# Designing an antibody against a SUKH-4 immunity protein

The target is the SUKH-4 immunity protein of a toxin-antitoxin system from Asanoa ferruginea.

Target sequence: MGLPDQVCRVVSALGAPVSCGDYFAAEPWSFLDAGLRPSGSSSRLRTFGTGWNDTTAFCLDSETPTVHGVVVQDGRIVDELYVNRDYATFMAFLCHLRVLLDVYQQVSVEAYLREVPVVRDHLARLDKDALVDGAWWVGLVEEFDMV

Starting antibody Fv, numbered sequentially along each chain: VH: EVQLQESGPSLVKPSQTLSLTCSVTGDSDSSDRISWIRKFPGNKLEYMGYIMHHYMTKYHPSLKSRISITRDTSKNQYYLQLNSVTTEDTATYYCASKKWTVWGAGTTVTVSS VL: DIVLTQSPATLSVTPGDSVSLSCRASQSIDILLHWYQQKSHESPRLLIKYAKTLESGIPSRFSGSGSGTDFTLSINSVETEDFGMYFCQQRQFPSHTFGGGTKLEIK

Predicted complex (target, then binder):
Amino acid sequence: MGLPDQVCRVVSALGAPVSCGDYFAAEPWSFLDAGLRPSGSSSRLRTFGTGWNDTTAFCLDSETPTVHGVVVQDGRIVDELYVNRDYATFMAFLCHLRVLLDVYQQVSVEAYLREVPVVRDHLARLDKDALVDGAWWVGLVEEFDMV
Amino acid sequence: EVQLQESGPSLVKPSQTLSLTCSVTGDSDSSDRISWIRKFPGNKLEYMGYIMHHYMTKYHPSLKSRISITRDTSKNQYYLQLNSVTTEDTATYYCASKKWTVWGAGTTVTVSS
Amino acid sequence: DIVLTQSPATLSVTPGDSVSLSCRASQSIDILLHWYQQKSHESPRLLIKYAKTLESGIPSRFSGSGSGTDFTLSINSVETEDFGMYFCQQRQFPSHTFGGGTKLEIK
């Protein structure tokens, strides 16, 4: 199950590391050097963290504010997913995830299960494109009730 | 109505790699999640791991060093590889959908020299 | 890993009897305990989720109870189609472990 036991910490935009169980670990920003993008875009990606056991690199596109998740295998990008419309929205998603995990850990599993649809609806209002088929968050939001 | 079917060899020699396929038919969902579970002789069930879309995986810690779960989105197929098998890996292997509500029929694999 | 211990290993009964099957977790799993049935030559079938919620299509003679570490599956008036294996499963990270099973067989 993808529900982490770990405390999710969200930090200011001034750059202290954020960690959130299996979902996100911050890393120093750097350019991704992995060759051609599956999208065909020539713009560069800057990584700022990883998720899901380091299988996904979270990146900003040099030409748009969009956050992307990329999977690299054998030096090549094999998958590229929409994550959020911008970095601030990505951090807002992590903050809502923290609240949900706090309910699980500090209140009860039953309270957690009642909050899942509320949080899911709120996330959809923040960034509806993040929860459509093929986007990064849709699979993880579905994990919220996989207990 | 999602339907799952496992396929692959019924006999594998020790030290080889066991490779199985789970074919998914019926309703399609890009957020589909497939788990692999095995049942040993003696009826013990063991969760092995799962894959979500786009290569996101979770593995049981005891298998992490030799298991790989992958997918091919164009074929709607999911793959299990288990390296360096021994006779203790003899089992019936199942794939199961999200929340373990739909299971395949299972495929029995014997590891024998 | 969270260990689930099921007891008894085998339960022999006559159709019409009422029975209880036990599952004990090595640490608290709250209500994250689920029950499966597996008949001979079939795949496992989910019966009960979250300790006591009956899955759609499962007969009302099945019920579940418990929370924390001690859980019970009850069958009120066993029918001939109920014989087979019963497994509990916990779904708390990091592993989704199963119990060793209870075989329900005809006396």
């Amino acid at each position: 199950m993808g529900l982490p036991d770990q405390v999710c910490r969200v930090v200011s935009a001034l750059g202290a590391p954020v960690s959130c169980g299996d979902y996100f670990a911050a890393e120093p920003w750097s350019f991704l050097d992995a060759g051609l993008r599956p999208s065909g875009s020539s713009s560069r990606l800057r990584t700022f963290g990883t998720g899901w056991n380091d299988t996904t690199a979270f990146c900003l596109d040099s030409e748009t504010p969009t956050v992307h998740g990329v999977v690299v295998q054998d030096g090549r990008i094999v998958d590229e997913l929409y994550v959020n419309r911008d970095y601030a929205t990505f951090m807002a998603f992590l903050c809502h995830l923290r609240v949900l995990l706090d309910v699980y850990q500090q209140v009860s599993v039953e309270a957690y299960l009642r909050e899942v649809p509320v949080v899911r609806d709120h996330l959809a209002r923040l960034d509806k494109d993040a929860l459509v088929d093929g986007a990064w968050w849709v699979g993880l939001v579905e994990e919220f009730d996989m207990v | 109505e999602v339907q799952l079917q496992e396929s692959g060899p019924s006999l594998v020699k020790p030290s080889q790699t066991l490779s199985l396929t789970c074919s998914v038919t019926g309703d399609s969902d890009s957020s589909d999640r497939i788990s692999w579970i095995r049942k040993f002789p003696g009826n013990k069930l063991e969760y092995m791991g799962y894959i979500m879309h786009h290569y996101m995986t979770k593995y049981h810690p005891s298998l992490k060093s030799r298991i790989s779960i992958t997918r091919d989105t164009s074929k709607n197929q999911y793959y299990l590889q288990l390296n360096s098998v021994t006779t203790e890996d003899t089992a019936t292997y199942y794939c199961a959908s999200k929340k373990w509500t739909v299971w395949g029929a299972g495929t029995t694999v014997t590891v024998s020299s | 890993d969270i260990v689930l211990t099921q007891s008894p290993a085998t339960l022999s009964v006559t159709p019409g009897d009422s029975v209880s099957l036990s599952c004990r977790a090595s640490q608290s799993i709250d209500i994250l305990l689920h029950w499966y049935q597996q008949k001979s030559h079939e795949s496992p079938r989910l019966l009960i989720k979250y300790a006591k919620t009956l899955e759609s299509g499962i007969p009302s003679r099945f019920s579940g109870s418990g929370s924390g570490t001690d859980f019970t599956l009850s069958i009120n008036s066993v029918e001939t189609e109920d014989f087979g294996m019963y497994f509990c499963q916990q779904r708390q990270f990091p592993s989704h472990t199963f119990g060793g099973g209870t075989k329900l067989e005809i006396k």

All structures and binding effects described here are inferred by computation, not observed in experiments.

## The first loops of each chain and their neighbours

What happens when heavy serine 30 goes to valine and light leucine 32 to tyrosine? The predicted effect is negative, so the starting design remains the incumbent. Heavy Val30 gives up serine's contact with target Asp133. Light Tyr32 trades target Tyr104 and Val109 for Leu113, and the antibody repositions, breaking hydrogen bonds from light Tyr50 and Arg91 to the backbone of target Val147. The ring may be too bulky here.

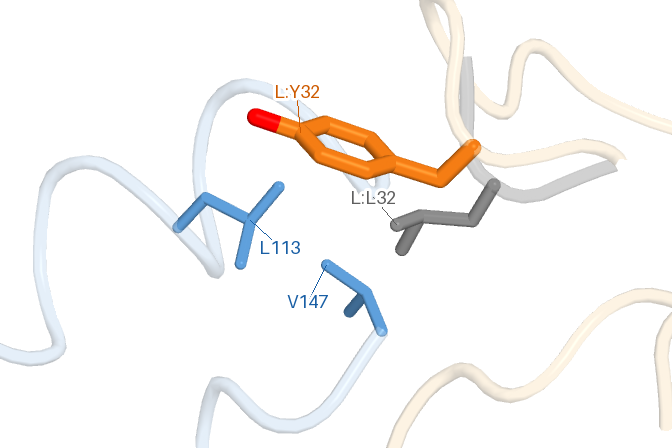
Light leucine 32 to tyrosine near target Leu113 and Val147, with the old binder overlaid on the new pose, the old side chain gray, the new orange and target residues blue. Dashes in these pictures mark polar contacts in a single prediction; the description keeps to bonds found in a majority of the models.

How does a mutant with heavy histidine 54 to tyrosine and light phenylalanine 93 to methionine fare? Its predicted effect is neutral, and neither edit is kept. Heavy Tyr54 still lies against target Leu81 and adds Gly134. Light Phe93 only grazed the target, so little is lost when methionine makes no lasting contact.

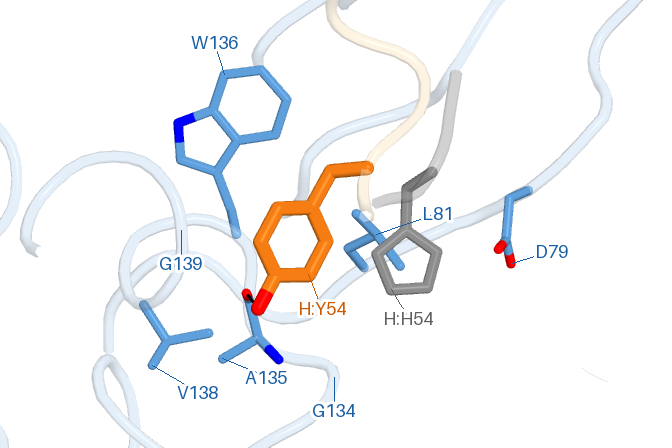
Heavy histidine 54 to tyrosine beside target Leu81 and Gly134.

What about heavy serine 30 to threonine with light aspartate 30 to valine? The predicted effect is negative. Like valine, threonine at heavy 30 loses target Asp133, suggesting that a branch close to the backbone fits poorly. Light Val30 still meets target Val109, but light Ile31 comes away from it and light Tyr50 leaves target Leu113. Either edit could be responsible.

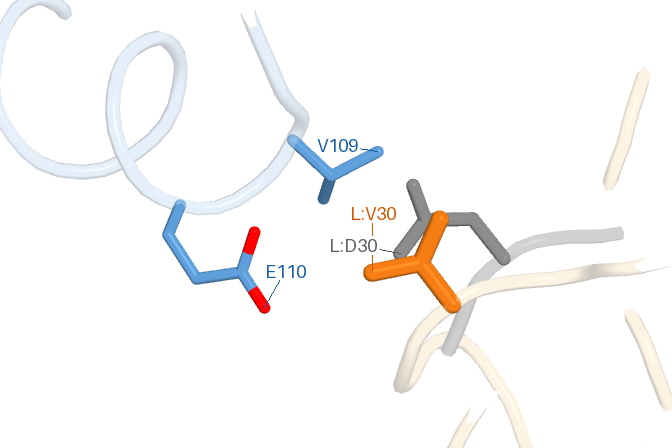
Light aspartate 30 to valine near target Val109 and Glu110.

What follows from light leucine 32 to arginine and light histidine 34 to phenylalanine? This mutant has a strongly negative predicted effect. Light Arg32 hydrogen-bonds to the backbone of target Tyr104 but no longer touches Val147, the target's last residue. Phenylalanine cannot make histidine's hydrogen bond to Val147, and light Arg91 also lets go as the antibody moves. Losing this grip on the target's tail probably outweighs the new heavy-chain contacts with target Asn53 and Gly139.

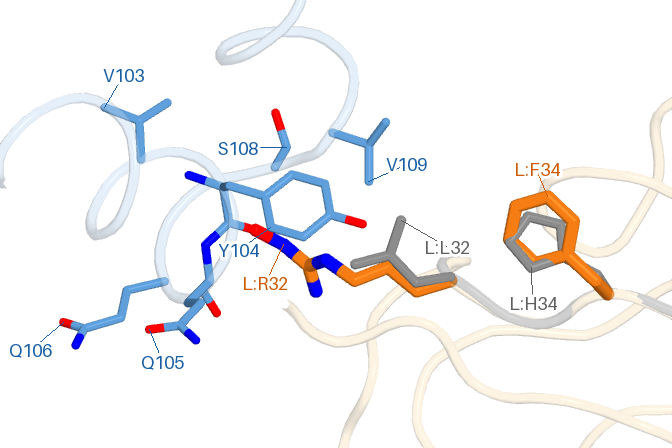
Light leucine 32 to arginine and histidine 34 to phenylalanine near target Tyr104 and Val109, with the old binder overlaid on the new pose.

## Around the target's tail and Glu143

What do heavy serine 31 to methionine and light tyrosine 50 to glutamine do? The predicted effect is neutral, and the incumbent stays. Neither residue at heavy 31 engages the target. Light Gln50 keeps a hydrogen bond to the backbone of target Val147, but loses the one to Asp145 and the ring's packing against Leu113 and Val147. The ring appears dispensable.

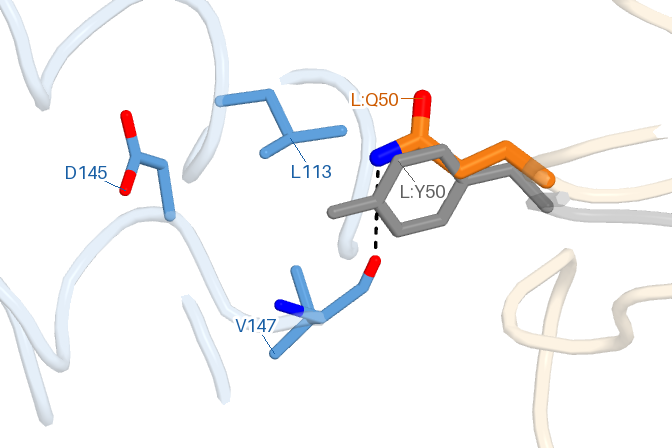
Light tyrosine 50 to glutamine among target Leu113, Asp145 and Val147.

What if heavy lysine 98 and heavy lysine 99 both go to glycine? The predicted effect is again neutral. The lysines lay along target Glu142, Asp145 and Met146, with heavy Lys99 salt-bridged to Asp145, whereas the glycines merely brush Met146. Flexible charge pairs often contribute little when exposed to water, and a new hydrogen bond from light Gln92 to target Tyr104 may compensate.

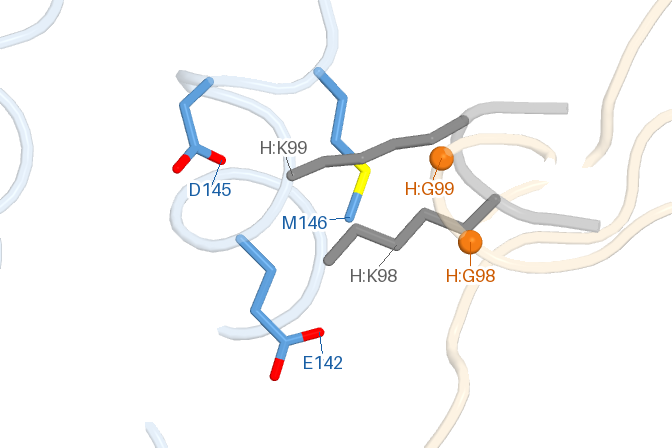
Heavy lysines 98 and 99 to glycine near target Glu142, Asp145 and Met146.

How do heavy serine 30 to asparagine and heavy tyrosine 50 to glutamate compare with the incumbent? Their predicted effect is negligible, and both are dropped. Heavy Asn30 stays faintly in touch with target Asp133. Heavy Glu50 abandons tyrosine's contacts with target Trp52 and Glu143, and heavy Lys58 loses its salt bridge to target Asp22. The contacts do not explain why these losses cost so little.

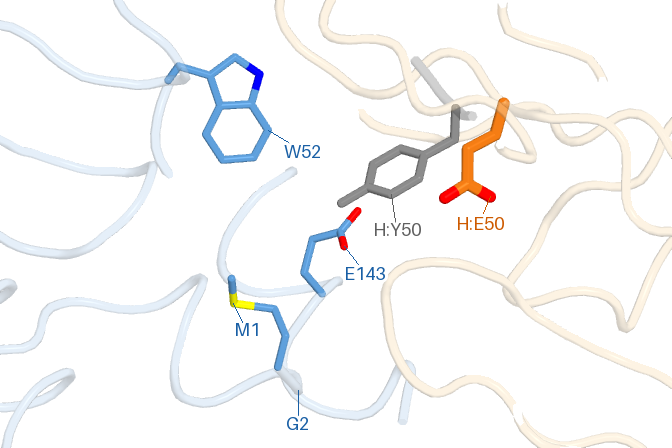
Heavy tyrosine 50 to glutamate near target Trp52 and Glu143.

## The surface around target Trp52 and the light-chain flank

What comes of heavy methionine 52 to isoleucine with light leucine 32 to serine? The predicted effect is positive, and this mutant becomes the incumbent. Heavy Ile52 rests on target Gly139, where methionine also reached Trp52, Leu140 and Glu143. Light Ser32 only skims target Tyr104 and Val147, while light Asp30 gains a hydrogen bond to the backbone of target Val109. Smaller or stiffer side chains may let the surfaces settle together, though neither edit can be credited alone.

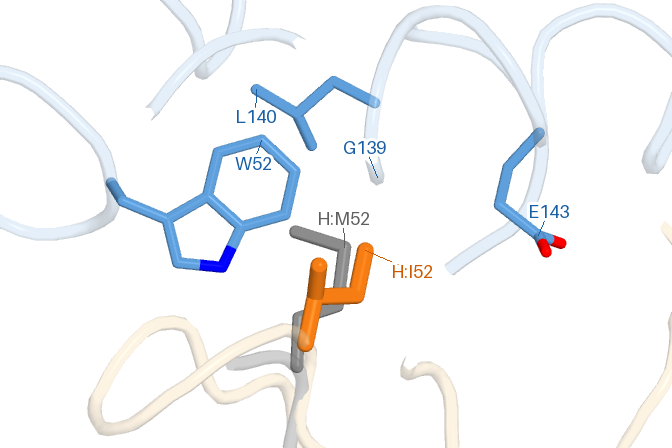
Heavy methionine 52 to isoleucine beside target Trp52, Gly139, Leu140 and Glu143.

What happens with heavy methionine 56 to tyrosine and heavy lysine 58 to phenylalanine? Against the new incumbent, the predicted effect is negative. Heavy Tyr56 adds hydrogen bonds to target Trp136 but leaves Leu140. Heavy Phe58 forfeits the salt bridge to target Asp22 and the contact with Trp52. The antibody also moves, taking heavy Ile52 off target Gly139, so the paired rings may crowd this surface.

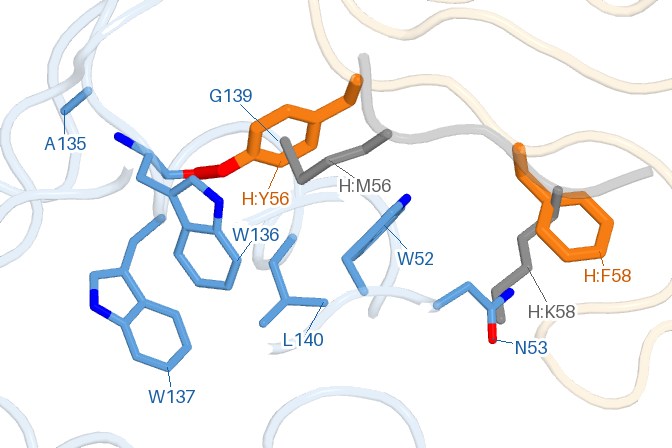
Heavy methionine 56 to tyrosine and lysine 58 to phenylalanine near target Trp52, Asn53 and Trp136.

And heavy tryptophan 100 to glutamate with light serine 32 to alanine? The predicted effect is neutral, so neither carries forward. Heavy Glu100 touches target Met146 as tryptophan did. Light Ala32, like serine, sits at the edge of contact with target Val147, suggesting that small size matters more here than a hydroxyl.

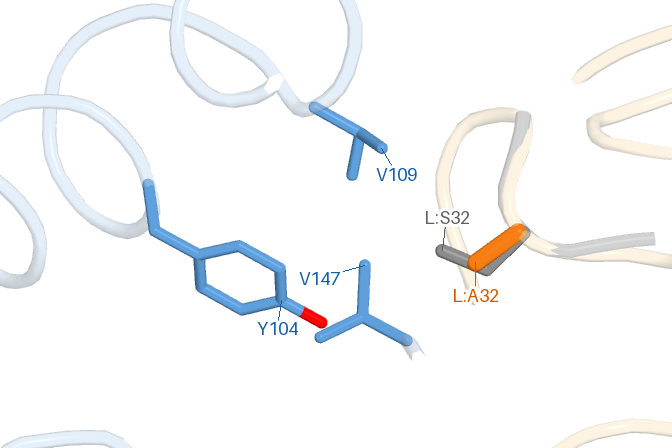
Light serine 32 to alanine near target Tyr104, Val109 and Val147.

Where do heavy serine 31 to glycine and heavy methionine 56 to arginine lead? They leave the incumbent in place, with a neutral predicted effect. Heavy Gly31 loses only a glancing contact with target Gly139. Heavy Arg56 leaves target Trp52 and Trp136 and forms a salt bridge with Glu143, while heavy Arg33 loses its own as the antibody resettles. One positive partner seems simply to replace another.

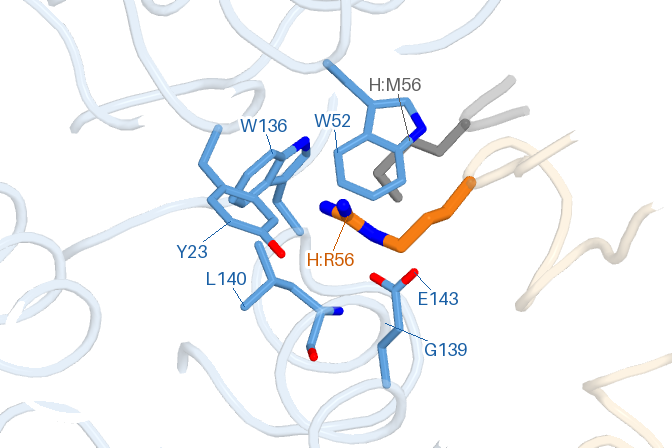
Heavy methionine 56 to arginine among target Trp52, Trp136, Leu140 and Glu143.

What is the result of light serine 32 to threonine and light arginine 91 to phenylalanine? The predicted effect is negative. Light Thr32 gains contact with target Val109, while light Phe91 keeps target Met146 but loses Val147. In the altered arrangement, light His34 no longer hydrogen-bonds to Val147, and heavy Lys98 takes over the salt bridge to target Asp145 from heavy Lys99. A loosened hold on the target's last residue is again a plausible cause.

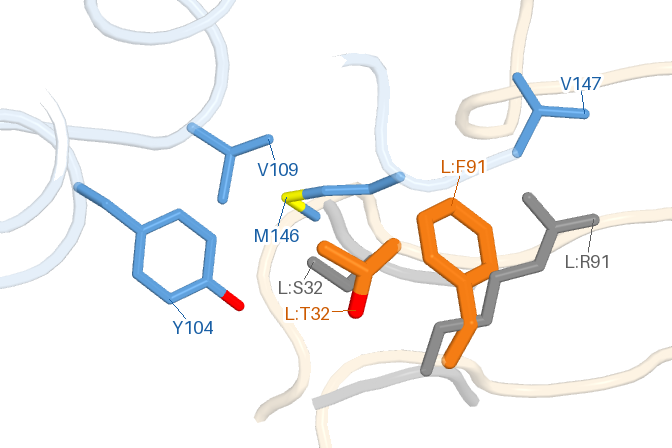
Light arginine 91 to phenylalanine and serine 32 to threonine near target Val109, Met146 and Val147, with the old binder overlaid on the new pose.

## Around target Asp133 and the rim of the site

How does the design respond to heavy aspartate 32 to tyrosine and heavy histidine 53 to glycine? The predicted effect is positive, making this mutant the incumbent. Neither new residue holds the target, and histidine's hydrogen bond to the backbone of target Ala135 disappears. The gains lie elsewhere: heavy Ile52 reaches target Leu140, heavy Tyr55 hydrogen-bonds to target Asp79, and heavy Lys99 pairs with target Glu142. Glycine may let the loop seat better, or removing aspartate may ease repulsion from this acidic surface.

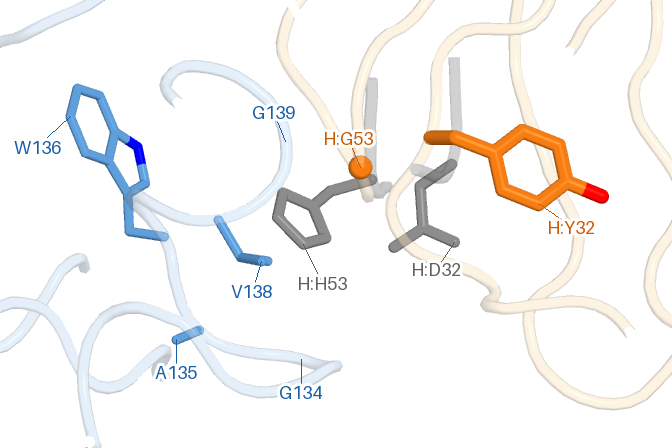
Heavy histidine 53 to glycine and aspartate 32 to tyrosine near target Ala135, Val138 and Gly139.

What about heavy isoleucine 52 to alanine with light glutamine 92 to asparagine? Here the predicted effect is negative. Heavy Ala52 retains target Gly139 but falls short of Leu140 and Glu143, and the antibody changes position. Light Asn92 forms hydrogen bonds with target Tyr104, where glutamine had no stable contact, but these apparently cannot repay the lost packing.

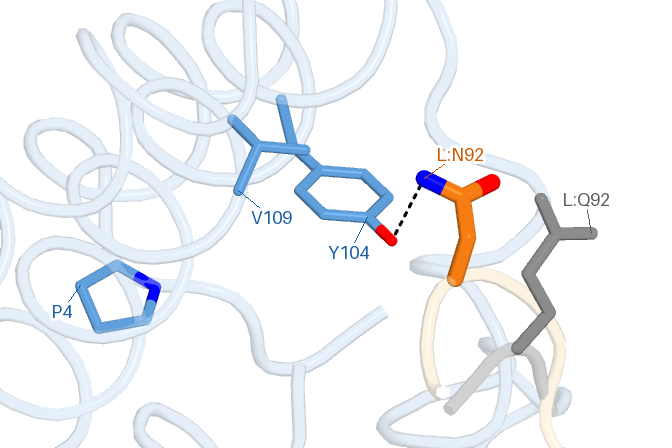
Light glutamine 92 to asparagine near target Tyr104.

What do heavy serine 31 to asparagine and light aspartate 30 to leucine bring? They bring a negative predicted effect. In the incumbent, heavy Ser30 and Ser31 hydrogen-bond to target Asp133, and both bonds vanish. Light Leu30 turns to target Tyr104, giving up aspartate's hydrogen bond to the backbone of Val109. Lost polar contacts on both chains probably account for the result.

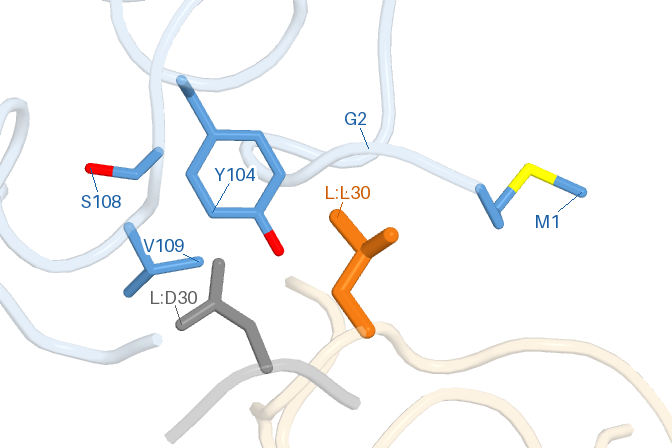
Light aspartate 30 to leucine near target Tyr104 and Val109.

How does a mutant with heavy aspartate 29 to lysine and heavy tyrosine 55 to arginine perform? The predicted effect is neutral, and the incumbent stands. Heavy Lys29 removes a like-charge encounter with target Asp133, but heavy Ser30 loses its hydrogen bond there. Heavy Arg55 keeps target Val71, loses Leu81, and replaces tyrosine's hydrogen bond to Asp79 with a salt bridge. The trades seem to cancel.

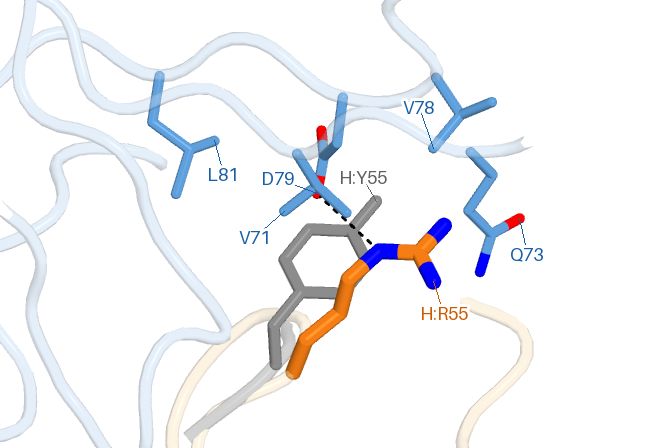
Heavy tyrosine 55 to arginine beside target Val71, Asp79 and Leu81.

What happens with heavy aspartate 29 to asparagine and light phenylalanine 93 to arginine? Neither is adopted, as the predicted effect is neutral. Heavy Asn29 lies against target Asp133 without the repulsion, while light Arg93 loses the ring's contacts with target Gly2 and Leu3. Both changes may be minor, or they may offset each other.

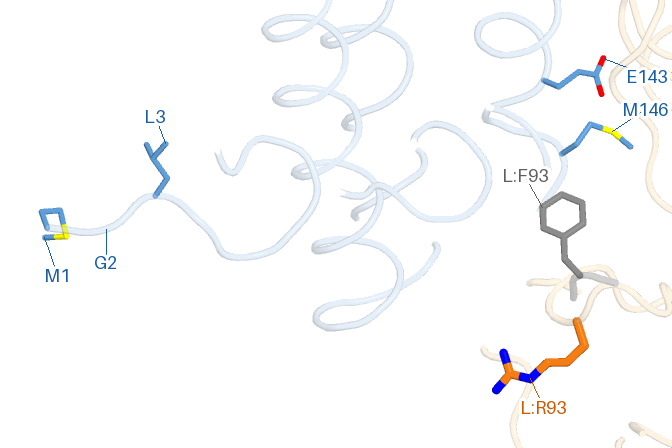
Light phenylalanine 93 to arginine near target Gly2 and Leu3.

## What this target asks of a binder

The best design carries heavy aspartate 32 to tyrosine, heavy methionine 52 to isoleucine, heavy histidine 53 to glycine and light leucine 32 to serine. Its interface is modelled with confidence, and the predicted effect relative to the start is strongly positive.

Final sequence: VH: EVQLQESGPSLVKPSQTLSLTCSVTGDSDSSYRISWIRKFPGNKLEYMGYIIGHYMTKYHPSLKSRISITRDTSKNQYYLQLNSVTTEDTATYYCASKKWTVWGAGTTVTVSS VL: DIVLTQSPATLSVTPGDSVSLSCRASQSIDISLHWYQQKSHESPRLLIKYAKTLESGIPSRFSGSGSGTDFTLSINSVETEDFGMYFCQQRQFPSHTFGGGTKLEIK

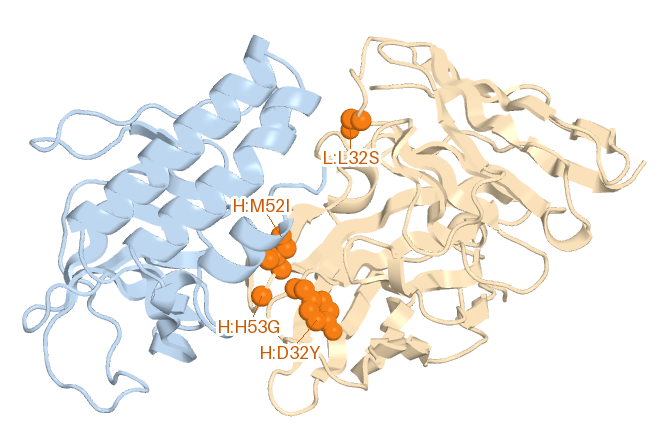
The final complex, with the target pale blue, the binder pale orange and side chains that differ from the start as orange spheres.

Because edits came in pairs, lessons about single positions remain inferences. On the light chain, the predictions favor holding target Val147 with a hydrogen-bond donor at 34 and arginine at 91. They also favor serine or alanine at 32, and aspartate at 30 to bond with the backbone of target Val109.

On the heavy chain, they favor a medium-sized hydrophobic residue at 52 against target Gly139 and Leu140, with glycine at 53 accompanied by tyrosine at 32. Serines at 30 and 31 suit target Asp133, tyrosine or arginine at 55 suits target Asp79, and a flexible side chain at 56 suits target Leu140. An arginine, at heavy 33 in the best design, meets target Glu143. Heavy 29, 54 and 98 to 100 and light 50 and 93 appear tolerant.

The predictions disfavor bulk at light 32, hydrophobic replacements at light 30, 34 and 91, valine or threonine at heavy 30, alanine at heavy 52, and paired rings at heavy 56 and 58.